Scientist: The target is an acyl-CoA thioesterase from Eubacteriales, possibly one domain of it: MRKYETEIRVIYADTDAMGIVYHTNYIKWFEAGRNEYLRQIGYPYSRLEEEGVWLPVAAVNCEYKAPARYDDILLIQTGVAEMKAATVIIKYEIYNKETGELLVTGNSKHAITDPQLKPIRLKKVNPDLFERIMSDI

The starting nanobody, numbered sequentially along the chain, is: EVQLVESGGGLVQTGDSLRLSCAASGSSFSFYDMAWFRQAPGKQRELVARVTSLGRTTYADFAKVRFTISRDTAKQTVYLQMSSLRPEDTAVYYCAVFDWGKEYWGQGTQVTVSS

The two are predicted to dock like this:
């Protein structure tokens, strides 16, 4: 499963009064990693939309291993764990870049739909994208 | 079973260079990160350098200038070239493989830098 990467620096807006990252921000950062993954494989979300492919989130799971703090640099690693006919499971890991400590793991489950949220089969509708994702699993 | 074997440690003088290597065997990894950590007596283990599956490198501040991490992906091997060694670099050096939340660790190799 190929890993795709992006980085963010934690700012005060991401933290509580003690400078510890508030947990909902990790879900936002999963989205950042997912968007960067799609961009790096040549299918930024704008291109998916033009081609009639939507990826609504069906479920998100987070496991918090250790805290992140103000001014930490977070390394966000993203990859597709599983591809089905009309669903995809994406996996995430977030590290403290400086210490190498694993902070958060998670996954998201996405339906593969048209703009009316009707399920579509990616292999049939966009075989190039399907094969591109499968090459990384 | 997965095994990581470090080599290249030893006793050297201040200012010397040393090259560590670590080979991972017992499994074929496709997309994995490799790293070097070190632990000095009475201290916590700390990151030295990491190289990702895409070849991106990260260094601890103390290592940025003097150490270079590299890898041979086909041999599942990671290297640490250490230059201008100092007594504070004395530690057990561990290699690690990170494969999606699974961590594999070597037994460590001792590096001792005398003044």

Colleague: All structures here are computed, and each effect comes from comparing predicted interfaces, not from measurement.

Scientist: How would binding shift if the binder took on Asp33 to Leu in CDR1, with Leu54 to Met and Arg56 to Lys in CDR2?

Colleague: It would likely weaken, so the starting design remains the current lead. There, Asp33 forms a salt bridge with target Lys3 and a hydrogen bond to target Gln77, Leu54 rests on target Arg2, and Arg56 pairs with target Glu7. Leucine can make neither of the aspartate's bonds, a plausible cost, but the variant has no reliable pose to check.

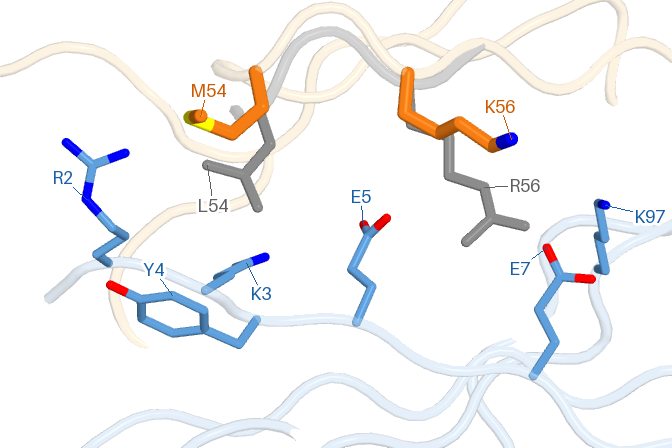
Leu54 to Met and Arg56 to Lys, overlaid on the earlier pose near target Arg2 and Glu7, with old side chains gray, new ones orange and target residues blue. The close-ups each come from a single predicted structure, whose polar contacts are dashed; the text follows the consensus of the predictions, so the two can differ.

Scientist: Could Tyr32 to Trp in CDR1, with Leu54 to Gln, give a tighter hold?

Colleague: Yes, a much tighter predicted hold, and this becomes the current lead. Gln54 leaves target Arg2 to pack on target Tyr4 and Glu5, hydrogen bonding to the Glu5 backbone and to Gln40. Its amide offers bonds that leucine cannot. Neither residue at binder position 32 makes steady contact, though an indirect contribution is possible.

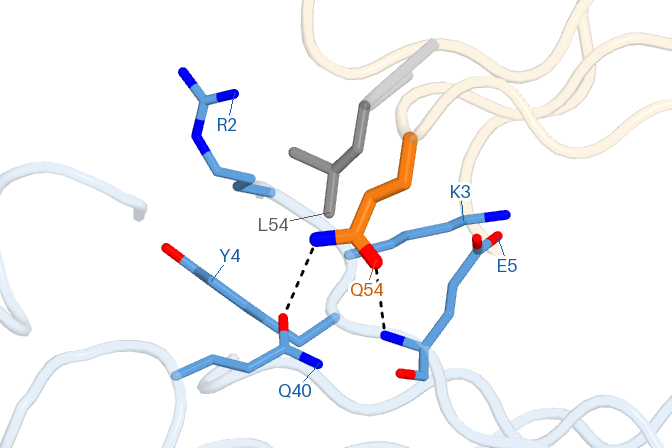
Leu54 to Gln beside target Tyr4, Glu5 and Gln40.

Scientist: True or false: a variant with Arg50 to Thr and Gln54 to His, both in CDR2, binds less tightly than the current lead.

Colleague: True, it is predicted to bind far less tightly, with no dependable pose. In the lead, Arg50 lies against target Tyr95 and hydrogen bonds to the target's Gly100 backbone. Threonine is probably too short for that, and histidine's rigid ring may not reproduce the bonds of Gln54.

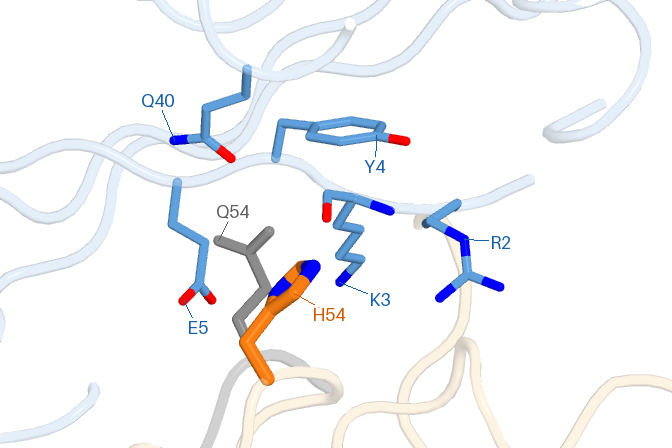
Gln54 to His, overlaid on the earlier pose near target Tyr4, Glu5 and Gln40.

Scientist: Do Ser30 to Glu in CDR1, Thr52 to Ser in CDR2 and Phe98 to Tyr in CDR3 weaken or strengthen the association?

Colleague: They weaken it in the model. Thr52 packs against target Glu5 and hydrogen bonds to it, whereas Ser52 makes no steady contact. Glu30, like serine, only grazes target Arg2. Tyr98 gains packing on target Tyr95 and binder Arg50 gains a salt bridge with target Glu5, but packing on target Lys3 and Tyr4 is lost. No single mutation can be blamed.

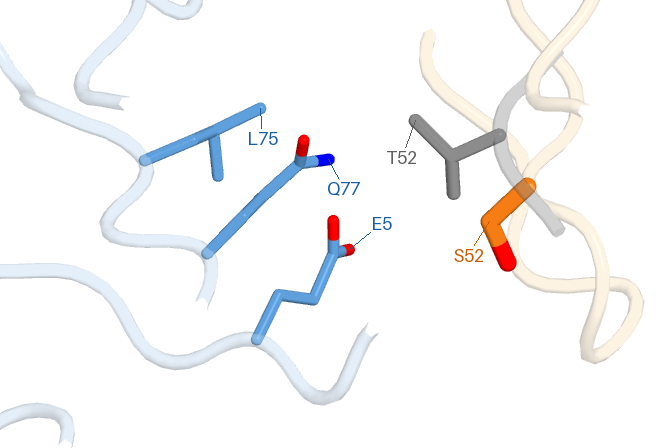
Thr52 to Ser near target Glu5, Leu75 and Gln77.

Scientist: Are Arg50 to Gly and Ser53 to Phe, in CDR2, likely to hurt the interaction?

Colleague: Yes, they likely hurt it badly, and no clear pose emerges. Glycine removes the side chain that reaches target Tyr95 and Gly100, while phenylalanine adds bulk where Ser53 just brushes target Lys3. Either could be responsible.

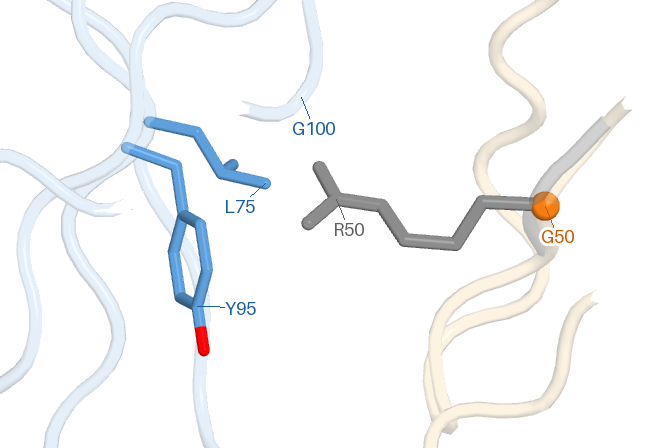
Arg50 to Gly, overlaid on the earlier pose near target Leu75, Tyr95 and Gly100.

Scientist: What would happen to binding with Phe31 to Leu in CDR1, plus Thr52 to Ser and Thr58 to Asn in CDR2?

Colleague: It would probably strengthen, and this variant becomes the current lead. Leu31 keeps its packing on target Arg2 but gives up Met1. Asn58 keeps the hydrogen bond to the target's Lys97 backbone and packs on that residue instead of Glu98 and Thr99. Ser52 scarcely reaches target Glu5, while binder Arg50 leaves target Tyr95 to pair with Glu5 and pack on Leu75. Framework Leu47 also meets target Thr99. The gain may come from this rearrangement as a whole.

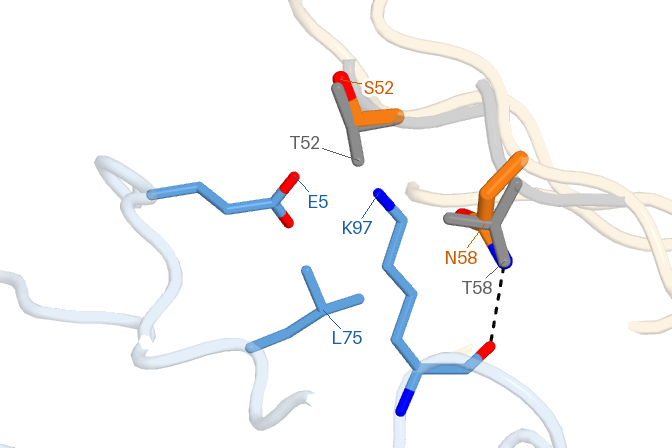
Thr58 to Asn and Thr52 to Ser near target Glu5, Leu75 and Lys97, with the old binder overlaid on the new pose.

Scientist: Could Ser30 to Glu with Arg56 to Ser tighten the hold?

Colleague: No, the predicted hold stays similar, and the lead is unchanged. Arg56 forms salt bridges with target Glu5 and Glu7 and bonds to the Glu5 backbone, whereas Ser56 hardly meets Glu5. Glu30 again only skims target Arg2. Those salt bridges seem dispensable, perhaps because exposed charges are already well satisfied by water.

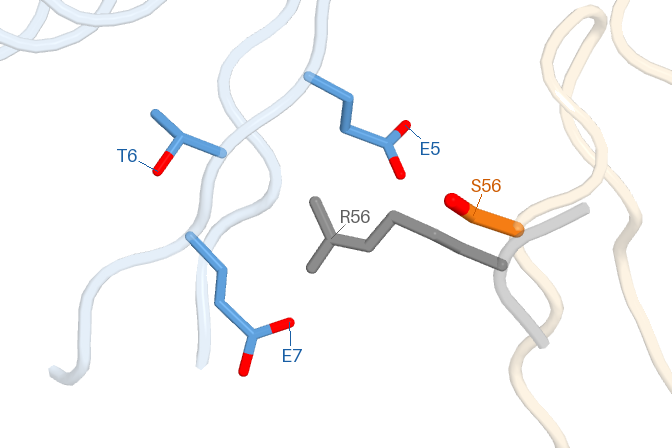
Arg56 to Ser beside target Glu5, Thr6 and Glu7.

Scientist: True or false: pairing Ser30 to Glu with Phe98 to Tyr loosens binding.

Colleague: False; predicted binding is roughly equal, so neither is kept. Position 30 stays marginal to target Arg2. Both rings at binder position 98 lightly touch target Lys3 and Tyr95, and tyrosine adds only a glancing contact with target Gly100. Its hydroxyl apparently finds no useful partner.

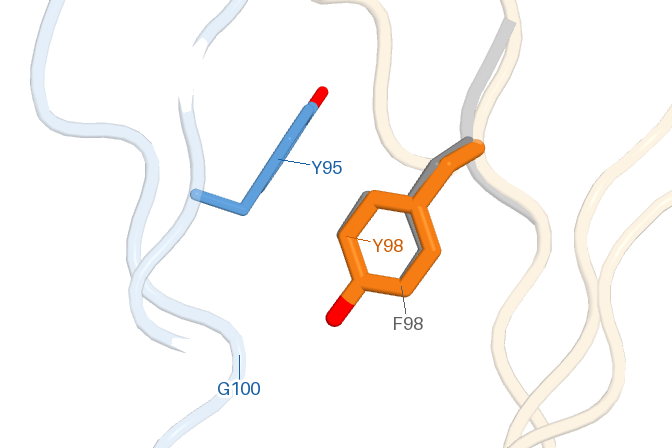
Phe98 to Tyr near target Tyr95 and Gly100.

Scientist: Does Ser30 to Glu with Arg56 to Asn weaken or strengthen the association?

Colleague: It strengthens the modelled association, and both mutations enter the current lead. Asn56 replaces arginine's salt bridges with a hydrogen bond to target Glu5. Glu30 now pairs with target Arg2, and binder Gln54 regains a bond to the target's Glu5 backbone. This variant differs from the Ser56 one only at that position, so asparagine makes the difference between them, perhaps because its amide reaches Glu5 better.

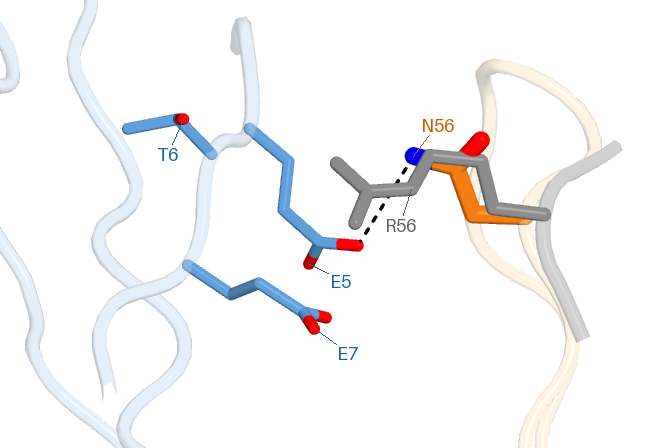
Arg56 to Asn beside target Glu5, Thr6 and Glu7.

Scientist: Would Leu31 to Val and Asp33 to Phe be likely to hurt?

Colleague: Yes, the predicted loss is large. The shorter Val31 only brushes target Met1 and Arg2. Phe33 packs on target Lys3, Glu5 and Gln77, but loses the salt bridge and hydrogen bond. Binder Gln54 also loses its contacts with target Tyr4, Glu5 and Gln40. Nonpolar packing seems a poor substitute on this polar patch.

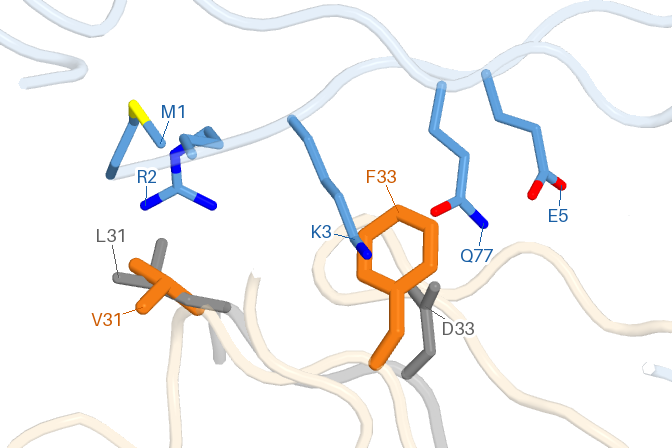
Asp33 to Phe and Leu31 to Val near target Arg2, Lys3, Glu5 and Gln77.

Scientist: How would binding respond to Asn56 to Arg and Asn58 to Tyr?

Colleague: It would likely weaken sharply. Arg56 only grazes target Glu5, Thr6 and Glu7, without recovering its former salt bridges. Tyr58 hydrogen bonds to target Glu5 and packs on Glu5, Leu75 and Lys97, but loses the Lys97 backbone bond. Binder Arg50 and Gln54 both lose their bonds to Glu5, so the large ring may be displacing better partners.

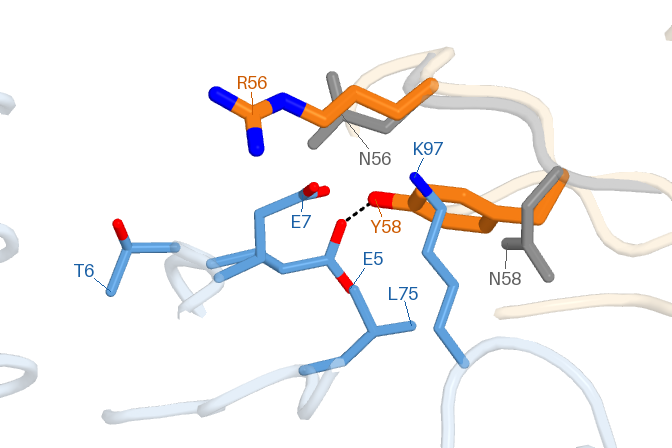
Asn58 to Tyr and Asn56 to Arg near target Glu5, Glu7, Leu75 and Lys97.

Scientist: Could Asp99 to Met and Gly101 to Arg, in CDR3, give a firmer grip?

Colleague: No, a far looser one is predicted, with no trustworthy pose. In the lead, Asp99 lightly touches target Lys3, and the Gly101 backbone hydrogen bonds to target Glu93. Arginine might seem a good partner for that glutamate, but the loop may need glycine's small size and flexibility. Losing an acid near Lys3 could also matter.

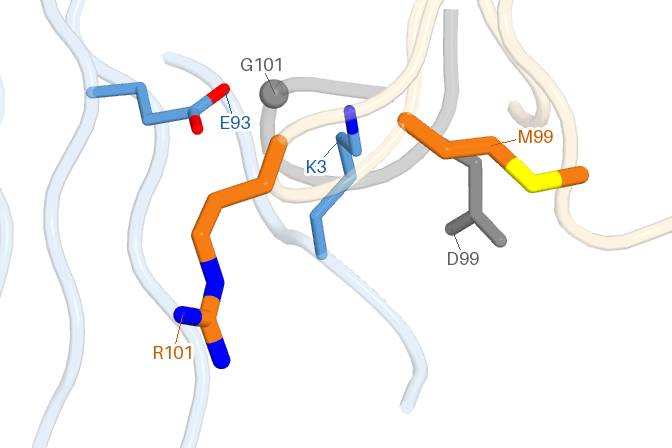
Gly101 to Arg and Asp99 to Met, overlaid on the earlier pose near target Lys3 and Glu93.

Scientist: True or false: Glu30 to Tyr with Gln54 to Trp binds less tightly than the current lead.

Colleague: True, far less tightly by prediction, and the model cannot place it with confidence. Tyrosine cannot keep Glu30's salt bridge with target Arg2. Tryptophan is probably too bulky for the spot where Gln54 bonds to target Gln40 and the Glu5 backbone.

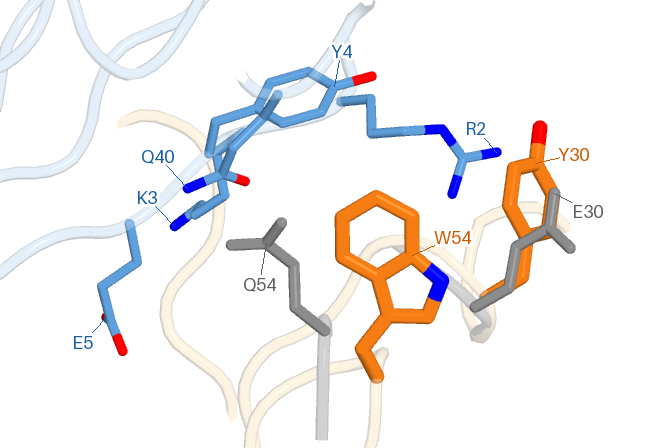
Gln54 to Trp and Glu30 to Tyr, overlaid on the earlier pose near target Arg2, Tyr4, Glu5 and Gln40.

Scientist: Do Leu31 to Pro and Asp33 to Glu strengthen or weaken the association?

Colleague: They are expected to weaken it greatly, and the pose becomes uncertain. Proline replaces the leucine resting on target Arg2 and may distort CDR1. Glutamate keeps the charge, but its extra length could misalign the bonds to target Lys3 and Gln77, or bring it closer to the like-charged target Glu5.

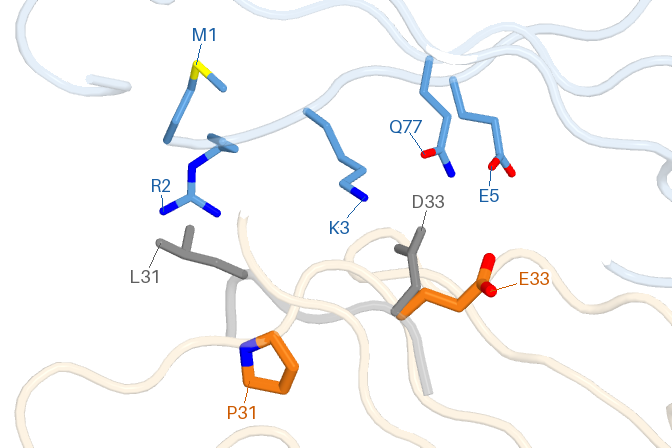
Asp33 to Glu and Leu31 to Pro, overlaid on the earlier pose near target Arg2, Lys3, Glu5 and Gln77.

Scientist: Is the interaction likely to suffer from Asp33 to Asn, Asn58 to Phe and, in CDR3, Glu103 to Gln?

Colleague: Yes, it likely suffers heavily, with no convincing pose. Asn33 keeps aspartate's shape but lacks the charge that pairs with target Lys3. Phe58 has no polar group to bond with the target's Lys97 backbone. Glu103 has no steady contact to lose, so the other two are the likelier causes.

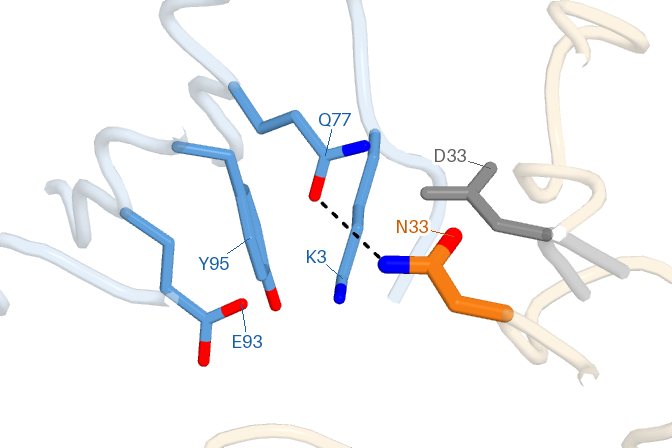
Asp33 to Asn near target Lys3, Gln77, Glu93 and Tyr95.

Scientist: How would binding change with Met34 to Phe in CDR1 and Glu103 to Gln?

Colleague: It would probably strengthen, making this the current lead. Position 34 makes no steady contact before or after, and Gln103 only brushes target Leu102. Elsewhere, binder Phe98 settles onto target Tyr95, and binder Asp61 no longer sits near the like-charged target Glu98. The mutated residues' own contacts don't explain the gain, which may be indirect.

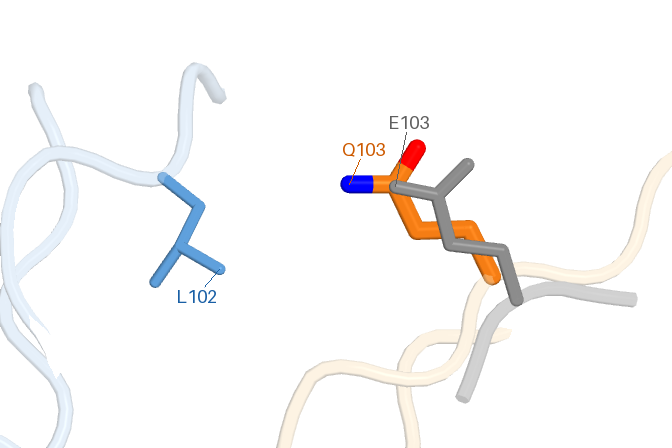
Glu103 to Gln near target Leu102.

Scientist: Could Phe29 to Ser in CDR1, with Trp100 to Phe in CDR3, tighten the hold?

Colleague: No, the predicted hold is much looser. Trp100 hydrogen bonds to the target's Met1 backbone and packs on target Met1, Lys3, Thr78, Gly79, Lys91, Tyr92 and Glu93. Phe100 keeps most of that packing and adds Gln77, but loses Gly79 and, lacking the indole nitrogen, the hydrogen bond. Position 29 has no steady contact either way, though serine could remove internal support for CDR1.

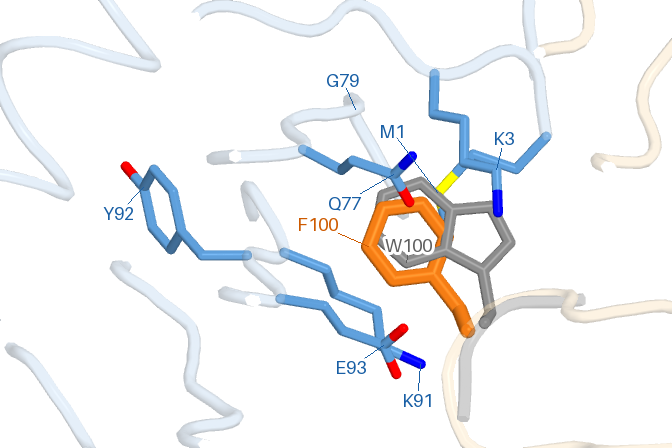
Trp100 to Phe among target Met1, Lys3, Gly79, Lys91, Tyr92 and Glu93.

Scientist: Which design comes out best overall?

Colleague: The variant that adds Phe34 and Gln103, while carrying forward Glu30, Leu31, Trp32, Ser52, Gln54, Asn56 and Asn58. Its modelled interface is confident, and it is predicted to bind far better than the start: EVQLVESGGGLVQTGDSLRLSCAASGSSFELWDFAWFRQAPGKQRELVARVSSQGNTNYADFAKVRFTISRDTAKQTVYLQMSSLRPEDTAVYYCAVFDWGKQYWGQGTQVTVSS

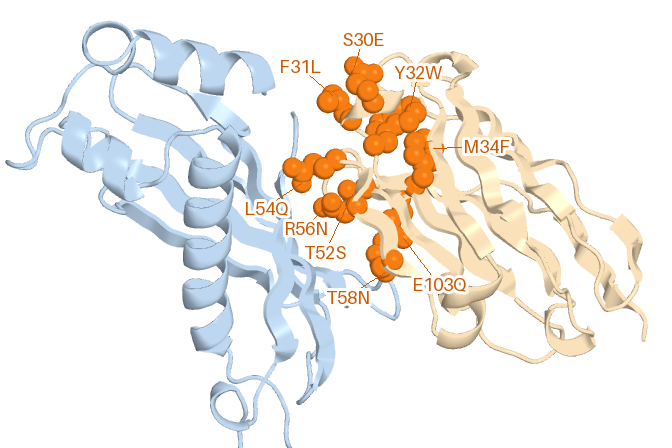
The whole final complex, with the target pale blue, the binder pale orange and side chains that differ from the start as orange spheres.

Scientist: So what does this target want from a binder?

Colleague: The predictions favor tryptophan at binder position 100, spread across the target's N-terminus and strands, with Gly101 bonding to target Glu93. They favor a short acid at 33 for target Lys3 and Gln77, and arginine at 50 for target Glu5 and Leu75. Amides suit CDR2: Gln54 for target Gln40 and the Glu5 backbone, Asn56 for Glu5, and Asn58 for the Lys97 backbone. Binder Leu31, Leu47 and Phe98 add packing on target Arg2, Thr99 and Tyr95, respectively.

They disfavor replacing Asp33, shortening Arg50, putting rings at 54 or 58, and altering Trp100 or Gly101. Those mutations all came with others, so each warning is an inference about predicted binding.